# Mutating an antibody against Mediator subunit 20

The starting design is an antibody Fv that sits on Mediator of RNA polymerase II transcription subunit 20 (mdt-20) from Caenorhabditis briggsae, touching it with both chains. All structures and binding outcomes here are computed, not measured.

Target: MGVSWVFEAEQTAKSVERILEGIGAELMGQFQVDVIPYNPATPSTDYATNIVMHHSKCPQSTFSICPKTDFRVSPKAVCDRGFDLILGKLAGGLVIDNAGKIEINGNEYNIHSDWTVRVGTATQGTTVKGVVVEVEYDPTVIIVQCREMMAEFIKQVFNKYHETQPEIFKITEKPERYSTLDTMWQYLQIAAKLRKKT

Starting design: VH: EVQLVQSGAEVKKPGATVKISCKVSGYTFTDYYMNWVQQAPGKGLEWMGWVDPEDGETDVAEKFQGRVTITADTSTDTAYMELSSLRSEDTAVYYCATDLYYWGSYFDYWGQGTTVTVSS VL: DIQMTQSPSSLSASVGDRVTITCKASQSISSYVDWYQQKPGKAPKLLIYAASSLQSGVPSRFSGSGSGTDFTFTISSLQPEDIATYYCQQSYSTPYTFGGGTKVEIK

Predicted structure:
Amino acid sequence: MGVSWVFEAEQTAKSVERILEGIGAELMGQFQVDVIPYNPATPSTDYATNIVMHHSKCPQSTFSICPKTDFRVSPKAVCDRGFDLILGKLAGGLVIDNAGKIEINGNEYNIHSDWTVRVGTATQGTTVKGVVVEVEYDPTVIIVQCREMMAEFIKQVFNKYHETQPEIFKITEKPERYSTLDTMWQYLQIAAKLRKKT
Amino acid sequence: EVQLVQSGAEVKKPGATVKISCKVSGYTFTDYYMNWVQQAPGKGLEWMGWVDPEDGETDVAEKFQGRVTITADTSTDTAYMELSSLRSEDTAVYYCATDLYYWGSYFDYWGQGTTVTVSS
Amino acid sequence: DIQMTQSPSSLSASVGDRVTITCKASQSISSYVDWYQQKPGKAPKLLIYAASSLQSGVPSRFSGSGSGTDFTFTISSLQPEDIATYYCQQSYSTPYTFGGGTKVEIK
């Protein structure tokens, strides 16, 4: 995976897809991201909600984040597909919160081979919470090489959203290489905000 | 070391406007919603609304629609709540509050409160 | 809007007593209930989040339970410093709503 910029769109998923089709984007298939909270089973001073996530483009991976005040201090891991099963079986540990789950389902598009755009509808249970767009620049994993070009792409395609960069793009400490966890952090932040909306 | 510091007590006449500030330190202001909560004397807590400091998006409880404006100034890490057309029943303590636990909307940090008294 | 019905509105108990406060939501809200303690002249303090999760620095005599619509907050052994008003809050959807509060006093 390359560098991704994930944002909430104000338009419907169909409106976003119409924009992409109008500039010649090629439909490549479907994608899914899910964001699944696991809560402490019993009162604890040291346990927090563990957010377990999956992205259909990484079918062999389970992503786990215990979100704290920011990305740098949040415990996080990439695990194999069996991790969810282990969490569900730990006595006195974590319990899945199915009602709090956010699912993002939609379509993936390719533009000029270098760009992948994923457009999905986010739902909590049966309630639609919003539309999420992921713009991926495939050729690099170095944020500084592409972030200004990605902003220009978003500006040219959507004529908005380009002025608010993801938090992960502003972290300068390190690493210089972008990873899938950085994408999943963006999905986590958006899902958390969408849950707070009616 | 997270701190939410509110502006001082206010005494206002009916029909006036009050603007309360909430200055933040100890976390990244633009990453979390800022909420405002009203507590009338001897009464419970009532959520007024939130602002997203990142983009200025807000949500305001129906009771306060049209009279409350919630804003954020990212250059000073300060949130504001402005309540217009003040009435005697707006006499209350007003709190700013935020949650730094991403998954939830519970308030783990609160300002000290600002007393607003509306009297003739 | 989701209504939170909290009971009792007040109670008196002796030091060492078990105290139980309940909240009922007008619709299912899973585990999205939080409990606050408020002492006179002070801001509320979060004690319990996500129905049963204990906030950092909160004594273990405080606990919470429940899911769906019925929630319980318990002080296992009441201490003099626990004199306060306690509130539940639903954090499932806006507008976030609080219970009416429970004033806890020592006999």
């Amino acid at each position: 995976m390359g560098v991704s910029w994930v944002f909430e769109a104000e338009q419907t998923a169909k409106s976003v897809e119409r924009i992409l089709e109008g500039i010649g984007a090629e439909l490549m298939g479907q994608f899914q991201v899910d964001v699944i909270p696991y809560n402490p089973a019993t009162p604890s001073t040291d346990y927090a909600t563990n957010i377990v996530m999956h992205h259909s483009k990484c079918p062999q991976s389970t992503f786990s984040i215990c979100p704290k005040t920011d990305f740098r201090v949040s415990p996080k891991a990439v695990c194999d597909r069996g991790f969810d099963l282990i969490l569900g079986k730990l006595a006195g540990g974590l319990v899945i919160d199915n009602a709090g789950k956010i699912e993002i389902n939609g379509n993936e598009y390719n533009i000029h081979s270098d760009w992948t755009v994923r457009v999905g509808t986010a739902t909590q249970g049966t309630t639609v919470k919003g539309v999420v767009v992921e713009v991926e620049y495939d050729p690099t994993v170095i944020i500084v090489q592409c972030r200004e070009m990605m902003a220009e792409f978003i500006k040219q395609v959507f004529n908005k959203y380009h002025e608010t960069q993801p938090e992960i793009f502003k972290i300068t400490e390190k690493p210089e290489r972008y990873s899938t966890l950085d994408t999943m952090w963006q999905y986590l932040q958006i899902a958390a905000k969408l849950r707070k909306k009616t | 070391e997270v701190q939410l510091v509110q502006s001082g007590a206010e005494v206002k006449k009916p029909g006036a406007t009050v603007k309360i500030s909430c200055k933040v330190s100890g976390y990244t202001f633009t990453d979390y919603y800022m909420n405002w909560v009203q507590q009338a004397p001897g009464k419970g807590l009532e959520w007024m609304g939130w602002v997203d400091p990142e983009d200025g998006e807000t949500d305001v409880a129906e009771k306060f629609q049209g009279r409350v404006t919630i804003t954020a100034d990212t250059s000073t890490d300060t949130a504001y709540m402005e309540l217009s057309s003040l009435r005697s029943e707006d006499t209350a303590v007003y709190y700013c509050a935020t949650d730094l636990y991403y998954w939830g909307s519970y308030f783990d940090y609160w300002g000290q409160g600002t007393t607003v008294t509306v009297s003739s | 809007d989701i209504q939170m019905t909290q009971s009792p509105s007040s109670l008196s108990a002796s030091v060492g007593d078990r105290v139980t406060i309940t909240c009922k939501a007008s619709q299912s809200i899973s585990s999205y209930v939080d409990w606050y303690q408020q002492k006179p002249g002070k801001a509320p303090k979060l004690l319990i989040y996500a129905a049963s999760s204990l906030q950092s620095g909160v004594p273990s005599r405080f606990s919470g339970s429940g899911s769906g619509t019925d929630f319980t907050f318990t002080i296992s052994s009441l201490q003099p410093e626990d004199i306060a008003t306690y509130y539940c809050q639903q954090s499932y959807s806006t507008p976030y709503t609080f219970g009416g509060g429970t004033k806890v006093e020592i006999k």

Numbering is sequential along each chain. Binder residues are marked heavy or light; all others are the target's.

Heavy Trp103 nestles among residues including Val35, Pro37 and Ile51. Heavy Asp52, Glu57 and Asp99 form salt bridges with Lys193, Lys197 and Lys196, respectively. This design is our reference until a candidate beats it.

## Light serine 93 to aspartate

Problem: Light Ser93, in CDR-L3, has no stable target contact. Does aspartate favour binding or disfavour it?

Solution: Neither, the prediction suggests. The aspartate only grazes Lys197, perhaps too lightly to matter. Serine stays.

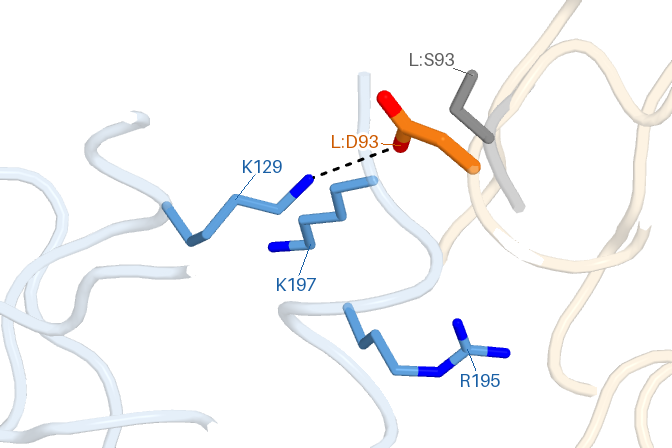
Light serine 93 to aspartate, with the old side chain gray, the new orange, and target Lys129, Arg195 and Lys197 blue. Each close-up shows one of several predicted models, with close polar atoms joined by dashes; the discussion ignores those that don't recur across predictions.

## Heavy asparagine 35 to histidine

Problem: Heavy Asn35, in CDR-H1, lacks a lasting target partner. Is histidine an upgrade over the reference?

Solution: No, it is predicted to be a probable downgrade and is dropped. The pose is uncertain, so contacts cannot explain why.

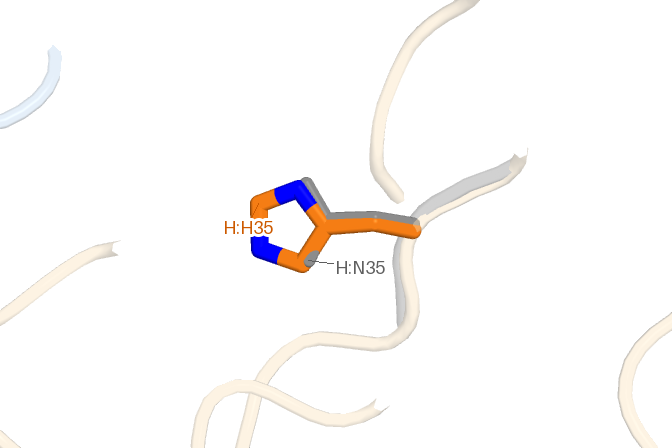
Heavy asparagine 35 to histidine, with the old binder overlaid on the new pose and no target residue nearby.

## Heavy glutamate 54 to asparagine

Problem: Heavy Glu54, in CDR-H2, rests against Thr164. How does asparagine look for binding?

Solution: Unremarkable, with predicted binding about unchanged, so the reference stands. Asparagine brushes Glu167, the pose shifts, and heavy Tyr102 loses its hydrogen bond to Gln189, apparently at little net cost.

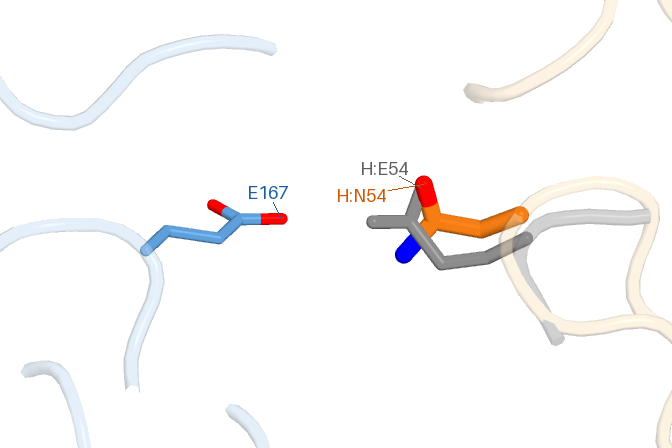
Heavy glutamate 54 to asparagine near Glu167, with the old binder overlaid on the new pose.

## Light serine 91 to aspartate

Problem: Light Ser91, in CDR-L3, has no regular target contact. Does an acid here favour binding or disfavour it?

Solution: It probably disfavours predicted binding, so we keep serine. No reliable pose emerges to suggest a reason.

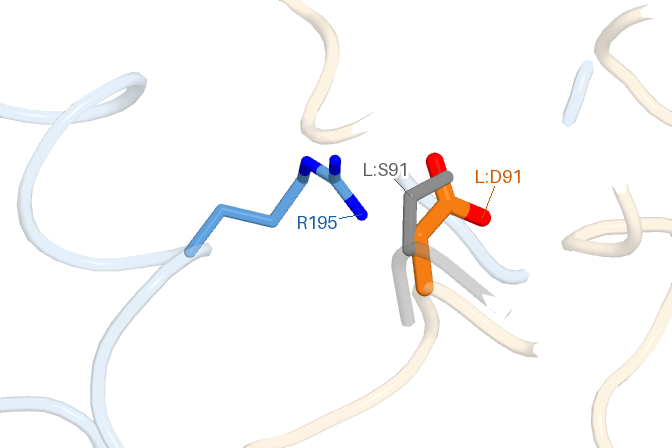
Light serine 91 to aspartate, shown with Arg195.

## Heavy threonine 98 to arginine and tyrosine 102 to phenylalanine; light alanine 50 to aspartate

Problem: In CDR-H3, heavy Tyr102 lies against Pro67, Trp185 and Leu188 and hydrogen-bonds to Gln189. Heavy Thr98 and light Ala50 (CDR-L2) lack stable contacts. Is this trio an upgrade?

Solution: Yes, it is a predicted upgrade and becomes the reference. Phenylalanine keeps most of the packing without the hydrogen bond, and the other two still lack partners. Heavy Trp50 now engages Lys196, which may help, but no single mutation can take the credit.

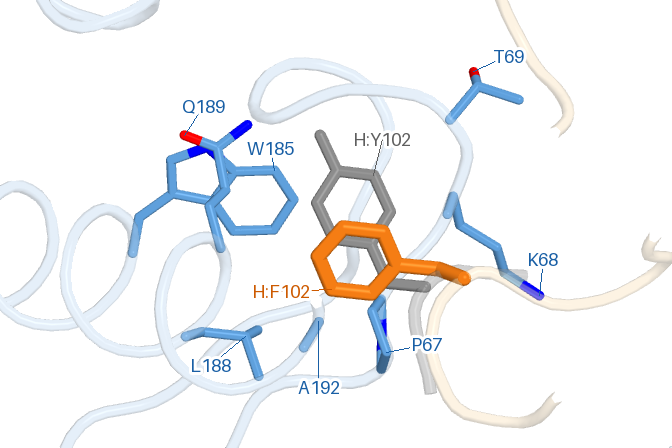
Heavy tyrosine 102 to phenylalanine, among Pro67, Trp185, Leu188 and Gln189.

## Heavy aspartate 59 to glutamate, phenylalanine 102 to isoleucine and serine 105 to glutamine; light serine 31 to histidine and tyrosine 32 to arginine

Problem: Heavy Asp59 hydrogen-bonds to Thr198, heavy Ser105 to Lys196, and light Tyr32 to Asp97 and Arg195. Heavy Phe102 meets Pro67, Leu188 and Gln189, while light Ser31 skims Asn39. How does replacing all five look?

Solution: Poor; predicted binding deteriorates sharply, and the reference stands. Without a dependable pose, we can only suspect the loss of two aromatic rings, or repulsion between the new arginine and Arg195.

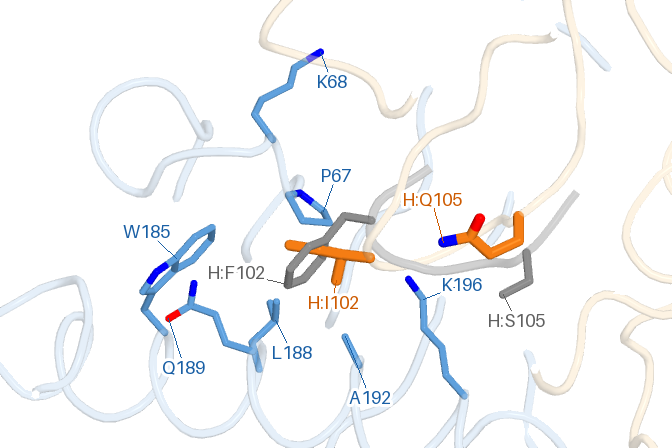
Heavy phenylalanine 102 to isoleucine and serine 105 to glutamine, with Pro67, Gln189 and Lys196.

## Heavy arginine 98 to threonine and aspartate 99 to glutamate; light aspartate 50 to alanine

Problem: Of these three, only heavy Asp99 holds the target, pairing with Lys196. Does lengthening it while reverting the others favour binding or disfavour it?

Solution: It disfavours computed binding, so nothing is kept. The salt bridge survives, but heavy Trp50 and Ser105 lose hydrogen bonds to Lys196. The longer acid may displace that lysine, though the reversions could also matter.

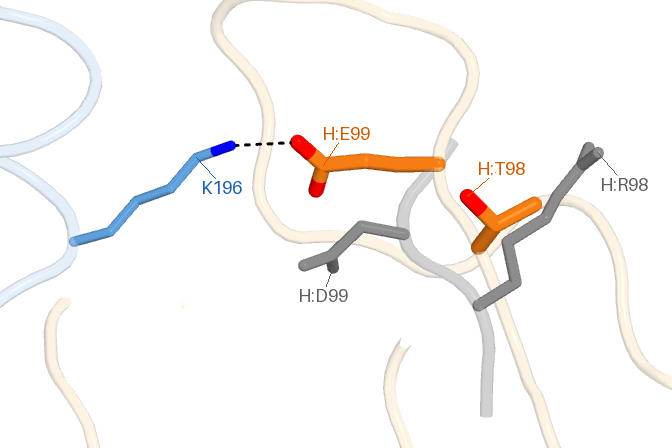
Heavy aspartate 99 to glutamate and arginine 98 to threonine, with Lys196.

## Heavy glutamate 54 to arginine, phenylalanine 102 to tyrosine and serine 105 to aspartate; light aspartate 50 to alanine and serine 93 to glutamate

Problem: Heavy Phe102 lies against Pro67, Leu188 and Gln189, heavy Ser105 bonds to Lys196, and light Ser93 grazes Arg195. The other two lack steady partners. Is this set an upgrade?

Solution: Yes, it is a large predicted upgrade and our new reference. Heavy Asp105 forms salt bridges with both Arg195 and Lys196, and heavy Tyr102 regains its Gln189 bond. Heavy Arg54 and light Glu93 touch only faintly. Matching the basic helix with an acid plausibly helps, though that mutation is not isolated.

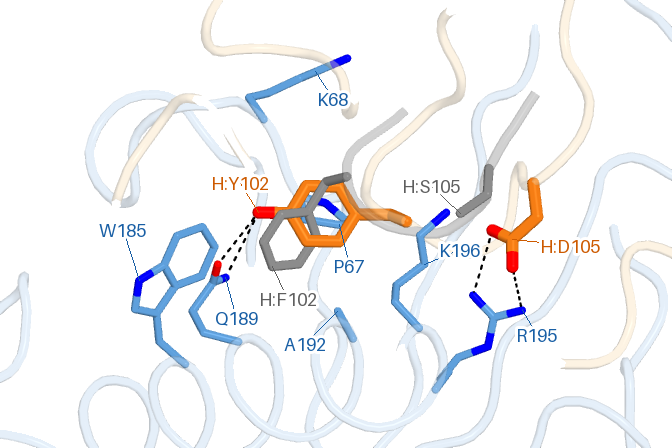
Heavy phenylalanine 102 to tyrosine and serine 105 to aspartate, with Gln189, Arg195 and Lys196.

## Heavy valine 60 to tyrosine and tyrosine 106 to tryptophan; light glutamate 93 to aspartate

Problem: Heavy Val60 (framework) and heavy Tyr106 (CDR-H3) make no lasting contact, and light Glu93 brushes Thr127. How do these mutations look?

Solution: Unremarkable; predicted binding holds level, and none is kept. Tryptophan settles against Asn39, but heavy Trp50 loses its Lys196 bond, so gains and losses may cancel.

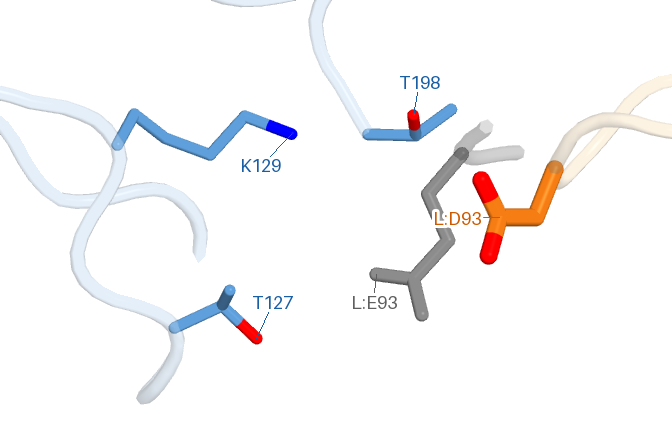
Light glutamate 93 to aspartate, with Thr127, Lys129 and Thr198.

## Heavy asparagine 35 to histidine and glycine 104 to histidine; light glutamate 93 to aspartate

Problem: Neither heavy residue steadily contacts the target, and light Glu93 just reaches Thr127. Does this combination favour binding or disfavour it?

Solution: It disfavours modelled binding and is dropped. Light Asp93 pairs with Lys129 and heavy His104 skims Asn39 and Thr49, but hydrogen bonds to Thr69 and Lys196 disappear elsewhere. Heavy His35 is a suspect, given its probable harm alone.

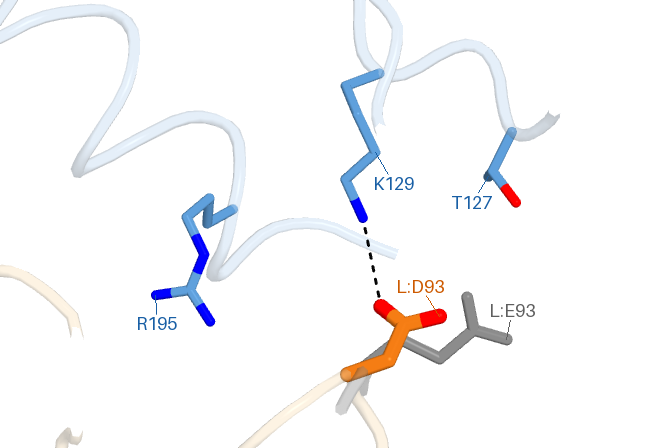
Light glutamate 93 to aspartate, with Thr127, Lys129 and Arg195.

## Heavy leucine 100 to arginine, glycine 104 to serine and tyrosine 106 to tryptophan

Problem: Within CDR-H3, heavy Leu100 grazes Lys196, and the other two lack stable contacts. Is this candidate an upgrade?

Solution: Yes, it is a predicted upgrade and becomes the reference. Tryptophan packs against Tyr47, which arginine and serine also brush, and light Tyr92 gains a hydrogen bond to Ala99's backbone. The broader ring may help, but it brings no net gain in its earlier combination, so context seems to matter.

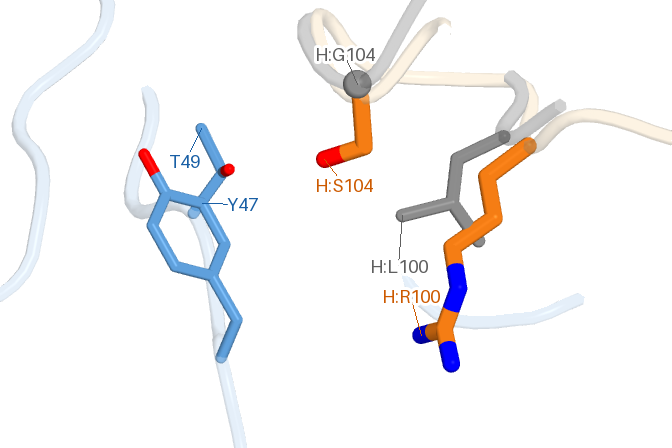
Heavy leucine 100 to arginine and glycine 104 to serine, with Tyr47 and Thr49.

## Light threonine 94 to lysine and proline 95 to serine

Problem: In CDR-L3, light Thr94 hydrogen-bonds to Thr198 and Lys196's backbone, while light Pro95 skims Thr198. How does this pair of mutations look?

Solution: Poor; predicted binding deteriorates, and neither is kept. Lysine leans on Lys197 and Thr198 without those bonds, and heavy Asp59 loses its bonds to Thr198. Positive charge probably suits this basic stretch badly, and removing proline may loosen the loop.

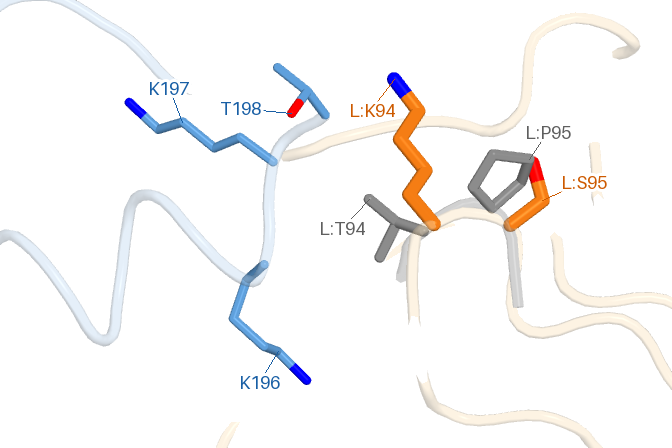
Light threonine 94 to lysine and proline 95 to serine, with Lys196, Lys197 and Thr198.

## Heavy valine 60 to tyrosine and tyrosine 101 to proline; light glutamate 93 to aspartate

Problem: Heavy Val60 has no steady partner, heavy Tyr101 (CDR-H3) grazes Ala192, and light Glu93 brushes Thr127. Do these mutations favour binding or disfavour it?

Solution: Neither, by prediction, so the reference stays. Proline touches Ala192 and Lys196 faintly. Light Asp93 forms a salt bridge with Lys129, perhaps too peripheral to count.

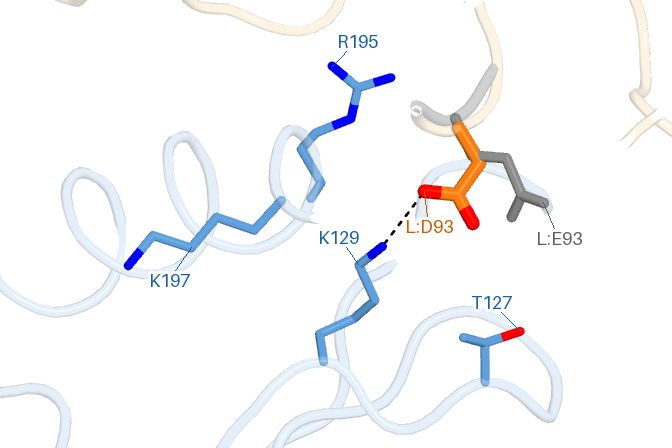
Light glutamate 93 to aspartate, with Thr127, Lys129 and Lys197.

## Heavy valine 60 to tyrosine and tyrosine 109 to proline; light glutamate 93 to aspartate

Problem: Heavy Val60 and heavy Tyr109, which ends CDR-H3, lack lasting contacts, while light Glu93 skims Thr127. Is this an upgrade?

Solution: No, it is a predicted sideways move and is not kept. Tyrosine grazes Thr198, proline finds no partner, and light Asp93 again pairs with Lys129 without evident benefit.

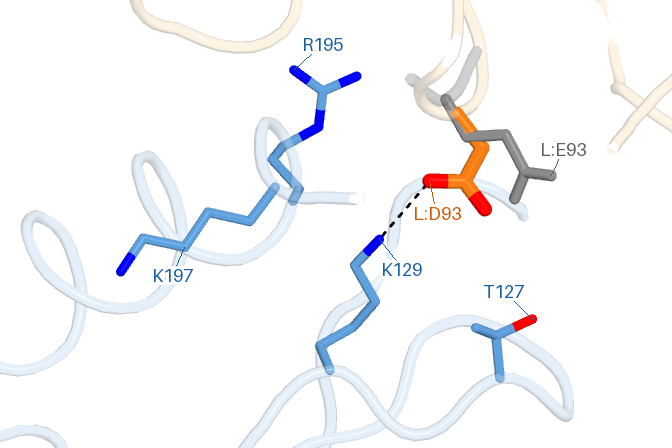
Light glutamate 93 to aspartate, with Lys129, Arg195 and Lys197.

## What does this target want?

The best design overall is the candidate that introduces heavy Arg100, Ser104 and Trp106. It also carries heavy Arg54, Arg98 and Asp105 and light Glu93, and is predicted to bind far better than the start.

Final design: VH: EVQLVQSGAEVKKPGATVKISCKVSGYTFTDYYMNWVQQAPGKGLEWMGWVDPRDGETDVAEKFQGRVTITADTSTDTAYMELSSLRSEDTAVYYCARDRYYWSDWFDYWGQGTTVTVSS VL: DIQMTQSPSSLSASVGDRVTITCKASQSISSYVDWYQQKPGKAPKLLIYAASSLQSGVPSRFSGSGSGTDFTFTISSLQPEDIATYYCQQSYETPYTFGGGTKVEIK

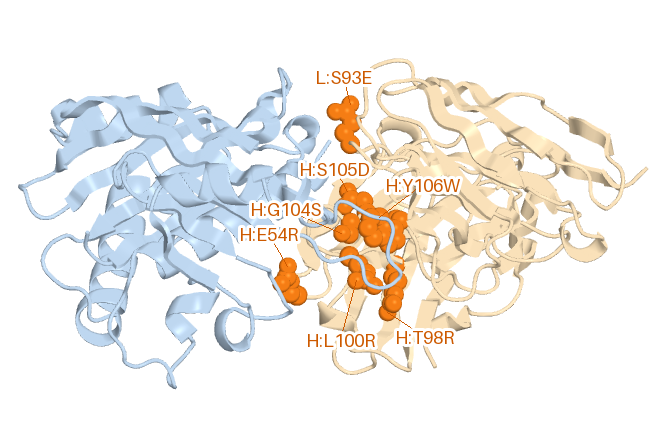
The final complex, with target pale blue, binder pale orange and side chains that differ from the start as orange spheres.

The predictions favour an aromatic CDR-H3: heavy Trp103 on the hydrophobic patch around Val35, Pro37 and Ile51, tyrosine or phenylalanine at heavy 102 against Pro67 and Gln189, and, alongside its mutated neighbours, heavy Trp106 on Tyr47.

They also favour acids around the target's basic end. Heavy Asp52, Asp55 and Glu57 meet Lys193, heavy Asp99 meets Lys196, and heavy Asp105 spans Arg195 and Lys196. Hydrogen bonds from heavy Trp50 and Asp59 and light Thr94 and Tyr96 secure that same end, while light Tyr32 holds Asp97.

The predictions argue against replacing these anchors, even with a longer acid, although that evidence comes from combined mutations. Histidine at heavy 35 and aspartate at light 91 are probably best avoided, and an extra salt bridge from light 93 brings no clear predicted gain.